The target is a response regulator from Sphingomonas, a protein of the kind used in bacterial two-component signalling. The site is a largely hydrophobic helix face with the strands and loops beside it.

Target sequence: MTSSRPAALIVDDQPFIGMVASDILTESGFQTYHAYDARDAAAVLDEHPEIEVVVTEAQLPGDVNGLELCRQVSQLRPDVQLVLTSSDHDLQFTDVPEGARVLHKPYASGELKDVVGASDELEQV

The starting design is a 65-residue helical minibinder: SNSTYVDKFAQDVIKLMYPKIKDLKSEEEVYNAFYEYLKEVAPDILVDEDLKRAARILAKRYLQQ

In silico complex, binder last:
Amino acid sequence: MTSSRPAALIVDDQPFIGMVASDILTESGFQTYHAYDARDAAAVLDEHPEIEVVVTEAQLPGDVNGLELCRQVSQLRPDVQLVLTSSDHDLQFTDVPEGARVLHKPYASGELKDVVGASDELEQV
Amino acid sequence: SNSTYVDKFAQDVIKLMYPKIKDLKSEEEVYNAFYEYLKEVAPDILVDEDLKRAARILAKRYLQQ
Repeated sequence: MTSSRPAALIVDDQPFIGMVASDILTESGFQTYHAYDARDAAAVLDEHPEIEVVVTEAQLPGDVNGLELCRQVSQLRPDVQLVLTSSDHDLQFTDVPEGARVLHKPYASGELKDVVGASDELEQV
Repeated sequence: SNSTYVDKFAQDVIKLMYPKIKDLKSEEEVYNAFYEYLKEVAPDILVDEDLKRAARILAKRYLQQ
């Protein structure tokens, strides 16, 4: 069963970030899901077609990092908006899929909201 | 059940803090206790606005039972 609300998936092994990002995206009108790593994220994406946004940390535990997760999602679910977050100022984004957005940590709540594009078009609510 | 690991984290923080917060009388006092804790453990992860947000989330969760 698909919810009428759009959904976002937050992929980050740090629960502080998961907790804060979830609250921010809920304010933007999303229901939220969480995954600890890319394998958990893939399972959640498979279960929840209502997910329209993935916000993922670039460095994740396990064999698949956030950059590779973004590549996989862009191929399997090209309709999903990708947001890649990273604390690495020297990270080269040569492998970032076209259309993906990048946020450098630490980011303000307004930066996340602006990237997912919810505020200006949803004023009528 | 879409926030399980985050929910467990929040429960663990509340449990850890319980000796310090169990006798506090107001939401503001509980919030301040969580905020001070988060400033010590996560200063490089979140900007201060988001530390305050996390403290409000934890305080609300604790007070709602």

The target helix presents P15, F16, I17, M19 and V20, followed by the acidic D23 and E27. Target H34 to Y36 lie on one flank and P106 to S109 on the other. The binder's first helix covers P15, its second helix and the following loop meet F16 and I17, and its third helix lies over M19, V20 and the acidic pair. All structures and outcomes here are computed, and none has been checked by experiment.

## Round 1: Y5F and F9L

In the binder's first helix, Y5 hydrogen-bonds to the backbone of target D12 and touches P15 and A35, while F9 rests on target P15 and F16. With Y5F and F9L, predicted binding is essentially unchanged, so the starting design remains the incumbent, the best so far. F5 loses the hydrogen bond but meets target P15, G18 and H34. L9 adds target M19, and binder V13 reaches F16, so new packing may offset the loss.

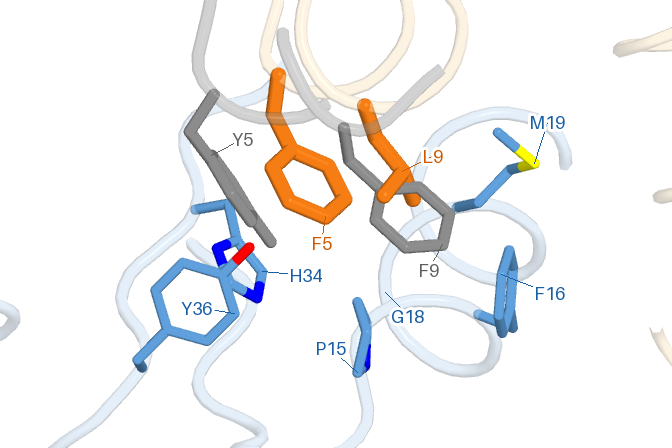
Y5F and F9L near target P15, F16 and H34, with the old binder laid onto the new pose, old side chains gray, new ones orange and target residues blue. These views use one predicted model apiece and draw its polar contacts as dashes; the text counts only contacts that most of the models share.

## Round 2: Y5F

Alone, Y5F removes just the hydroxyl that bonds to target D12. The modelled interaction is about as strong as before, and the incumbent stays. F5 lies against target P15, H34, A35 and Y36, suggesting that ring packing can make up for the missing bond.

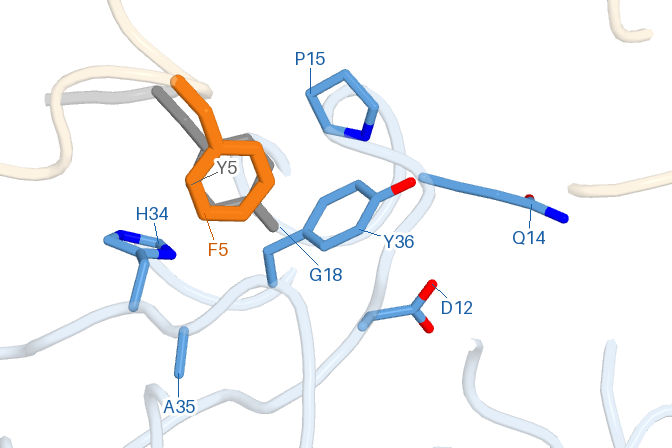
Y5F among target D12, P15, H34, A35 and Y36.

## Round 3: L46M, R53L and A54V

Binder R53, in the third helix, forms salt bridges with target D23 and E27. Its neighbour A54 grazes target M19 and V20, and loop residue L46 brushes F16, I17, V20 and P106. Together, L46M, R53L and A54V greatly reduce predicted binding and are discarded. The binder can no longer be placed reliably. Losing the salt bridges is a plausible cause, though the three effects cannot be separated.

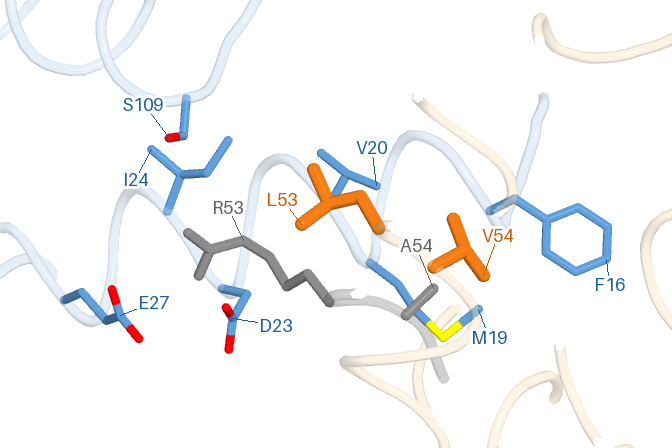
R53L and A54V beside target M19, V20, D23 and E27.

## Round 4: F9H

F9H puts a smaller, more polar ring where phenylalanine contacts target P15 and F16. Predicted binding is improved, and this variant becomes the incumbent. H9 keeps both partners, and binder V13 gains contact with F16. That contact also appears in round 1 without a net benefit, so the contacts do not fully explain the gain.

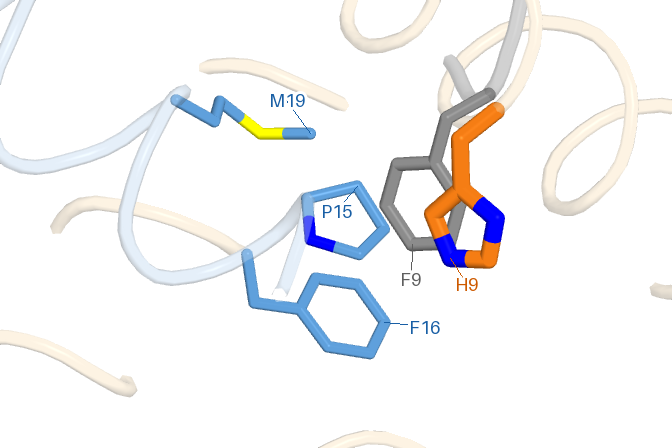
F9H with target P15, F16 and M19.

## Round 5: Y31A, D50N and K60R

Binder D50 sits against target V20, whereas Y31 in the second helix and K60 in the third have no lasting target contact. With Y31A, D50N and K60R, the design is expected to be a stronger binder, and all three are carried forward. N50 keeps V20 and hydrogen-bonds to the backbone of target Y107. Binder Y5 and E49 gain bonds to the backbones of target A35 and S109, respectively. Asparagine can donate a hydrogen bond where aspartate cannot, which may help, but no variant tests D50N alone.

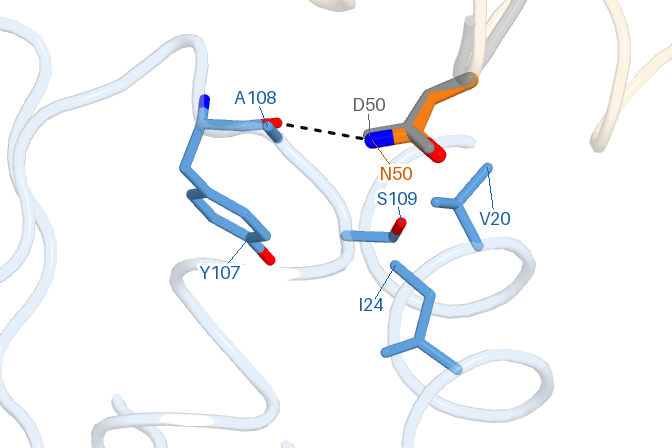
D50N near target V20, Y107 and S109.

## Round 6: A10L, L38M and A42L

Binder L38 leans on target F16 from the second helix, while A10 and A42 only skim target M19 and F16, respectively. The modelled interaction gets much weaker with A10L, L38M and A42L, and the incumbent stands. No dependable binding arrangement emerges. Leucines in place of two alanines may crowd the interface, although L38M could also contribute.

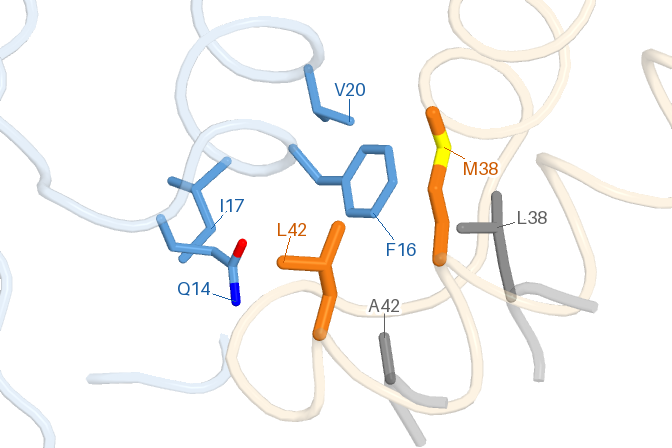
A42L and L38M near target Q14, F16 and I17.

## Round 7: S3M and P43A

Both positions lie in binder loops, where S3 touches target H34 and P43 has no regular partner. S3M and P43A improve predicted binding and join the incumbent. Neither new residue holds a target contact. Binder V41 settles against target F16, while Y5 loses its H34 contact and its bond to A35. A subtle change in loop shape is possible, but the contacts leave the gain unexplained.

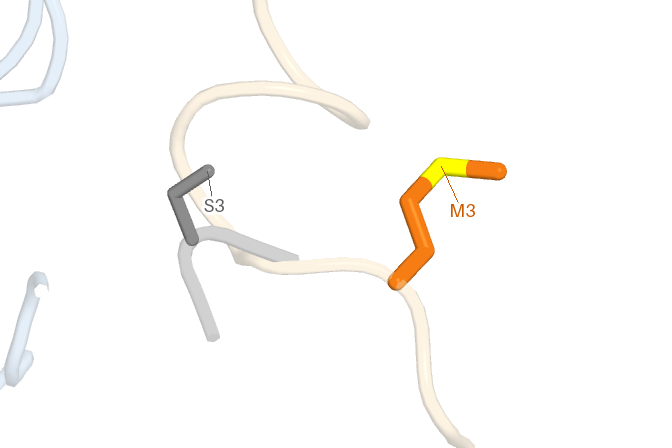
S3M with the old binder laid onto the new pose and no target residue near enough to draw.

## Round 8: L58F

L58F enlarges a third-helix residue that rests on target M19. Predicted binding is about the same, so leucine is retained. F58 reaches target F16 as well as M19, but binder R53 loses contact with V20, and the two changes may cancel.

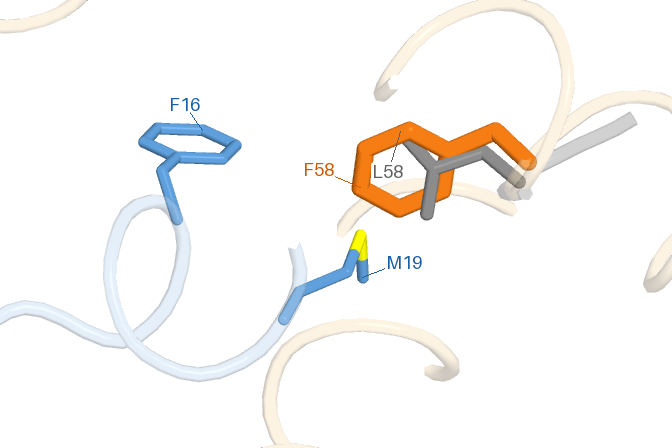
L58F beside target F16 and M19.

## Round 9: V41W, L46Y and N50F

Binder V41 contacts target F16, L46 and N50 both touch V20, and N50 also bonds to Y107. The aromatic replacements V41W, L46Y and N50F are expected to make a far weaker binder and are dropped. W41 finds no stable contact, Y46 bonds to target Q14 and touches I17, and F50 meets F16, I17 and V20 without the Y107 bond. Binder V13 and A42 also lose F16. The added bulk probably disturbs the fit around that target ring.

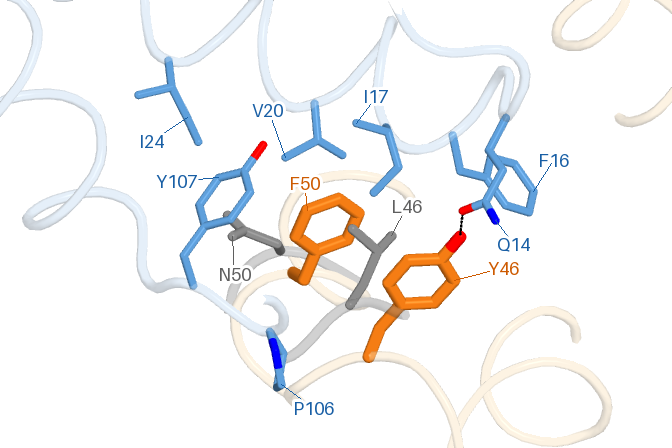
N50F and L46Y among target Q14, I17, V20 and Y107.

## Round 10: V6S, V47Y and A54W

Binder V6 lies against target M19 and H34, V47 against P106 and Y107, and A54 just reaches M19 and V20. After V6S, V47Y and A54W, predicted binding is sharply reduced, and none is kept. The binder's placement becomes uncertain. Tryptophan may not fit at position 54, and serine may give up useful hydrophobic packing, but neither effect is isolated.

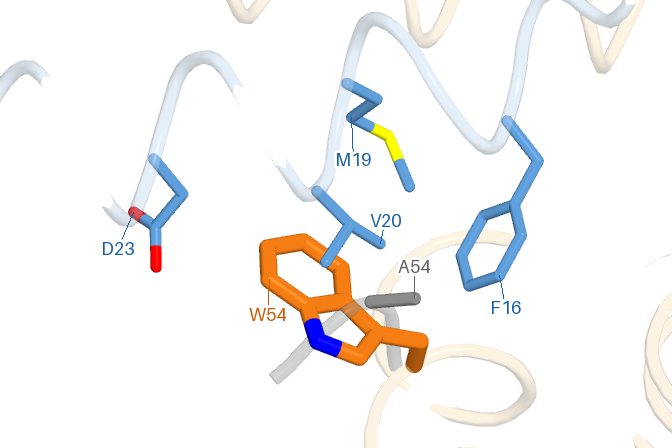
A54W near target F16, M19, V20 and D23.

## Round 11: Y5I, A42E and R53L

Binder Y5 bonds to target D12 and spreads over D13, P15, A35 and Y36. Binder A42 touches F16, and R53 pairs with D23 and E27. Y5I, A42E and R53L make the modelled interaction much weaker, leaving the incumbent in place. I5 retains only Y36 and L53 only D23, with no salt bridges. E42 puts a charge against target F16, which binder V41 no longer touches. Lost ring packing, lost charge pairing and an acid on a hydrophobic surface could each be costly.

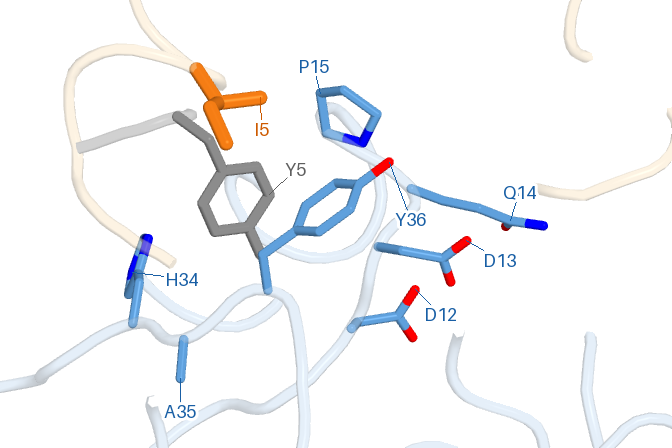
Y5I with target D12, P15, A35 and Y36.

## Round 12: A54D

A54D introduces an acid where the binder's third helix lightly touches target M19 and V20. This single mutation greatly reduces predicted binding and is rejected. There is no trustworthy pose to inspect, but a carboxylate here would probably have to shed water beside hydrophobic residues, and target D23 might repel it.

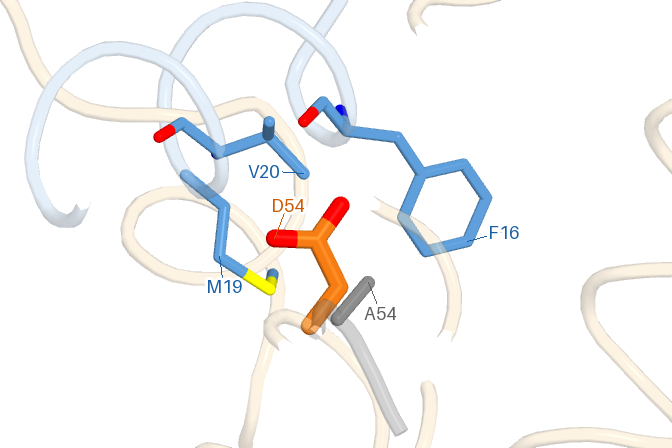
A54D laid onto the earlier design's pose, near target F16, M19 and V20.

## Round 13: I45M

Binder loop residue I45 contacts target Q14 and I17. I45M leaves predicted binding effectively unchanged and is not adopted. M45 keeps both partners, although binder E49 loses its bond to the backbone of target S109. The position seems to accept either a branched or a flexible hydrophobic side chain.

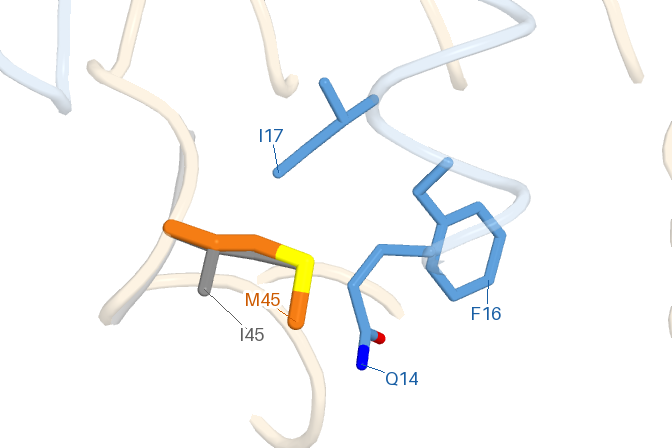
I45M beside target Q14, F16 and I17.

## Round 14: V6I, L46A and E49Q

Binder V6 touches target M19 and H34, L46 touches V20, and E49 hydrogen-bonds to S109. The variant with V6I, L46A and E49Q is expected to be a much weaker binder and is set aside. The binder shifts: I6 meets target F16, A46 makes a backbone-to-backbone bond with Y107, and Q49 has no lasting partner. Binder Y5 loses D12 and A35, and A42 loses F16. Even modest substitutions, when combined, can apparently unseat both flanks of the interface.

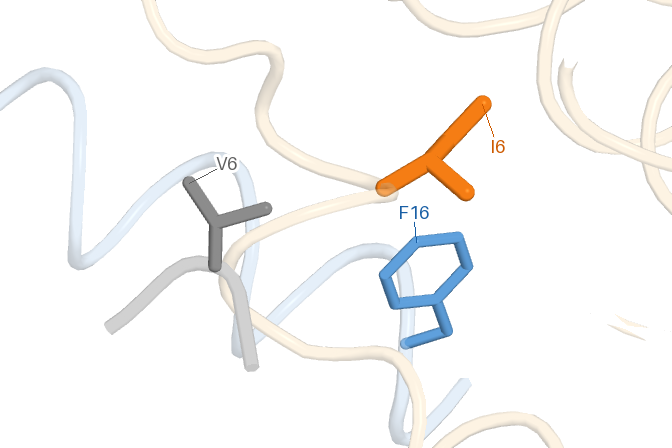
V6I and target F16, with the old binder laid onto the new pose.

## Round 15: L58W

L58W places the largest aromatic side chain where leucine contacts target M19. The modelled interaction gets far weaker, so L58 stays. Like phenylalanine in round 8, W58 touches target F16 and M19 and costs binder R53 its V20 contact. This time binder Y5 also trades target A35 for H34. The larger ring may push the binder out of alignment in a way phenylalanine does not.

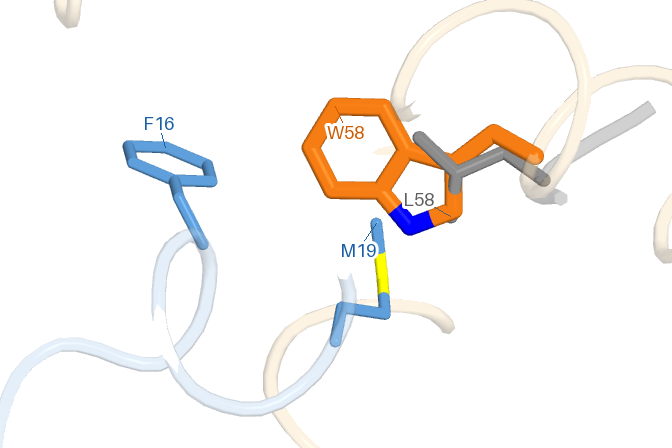
L58W beside target F16 and M19.

## Round 16: V6R and L46P

V6R replaces the binder valine on target M19 and H34, and L46P the leucine on V20. Predicted binding is heavily reduced, and the incumbent holds. No convincing bound arrangement is found. Arginine brings length and charge to a compact contact, while proline restricts the loop backbone, and either could be responsible.

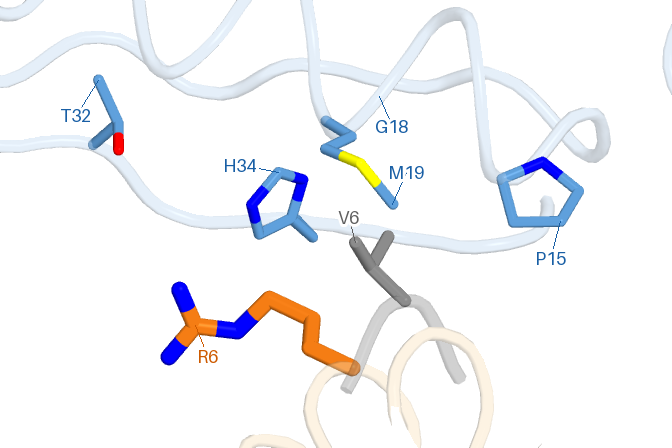
V6R laid onto the earlier design's pose, near target G18, M19 and H34.

## The resulting design and its lessons

The best design is the incumbent from round 7, carrying S3M, F9H, Y31A, P43A, D50N and K60R. Its predicted binding is greatly improved over the start, and its interface is modelled with confidence.

Final sequence: SNMTYVDKHAQDVIKLMYPKIKDLKSEEEVANAFYEYLKEVAADILVDENLKRAARILARRYLQQ

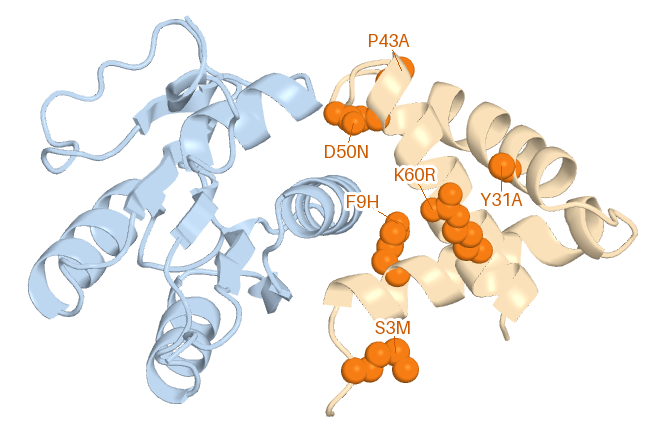
The final complex, with the target pale blue, the binder pale orange and side chains that differ from the start as orange spheres.

The predictions favor a close fit of small and medium side chains over the target's hydrophobic helix. Binder H9, V13, L38, V41 and A42 surround target F16, with histidine preferred to phenylalanine at position 9. Binder V6, I57 and L58 cover target M19, while I45, L46 and V47 meet I17, V20 and P106, respectively. Methionine at 45 and phenylalanine at 58 are tolerated without benefit.

At the edges, the favored design has an aromatic ring at binder position 5, whose hydroxyl appears dispensable. It has hydrogen-bonding side chains at 49 and 50 for target S109 and Y107, and arginine at 53 for D23 and E27, although these three positions are only tested alongside other mutations.

The clearest things to avoid are aspartate at binder position 54 and tryptophan at 58, each of which greatly weakens predicted binding alone. With less certainty, the predictions also disfavor combinations that crowd target F16, replace binder V6 or L46, or remove the salt bridges of R53.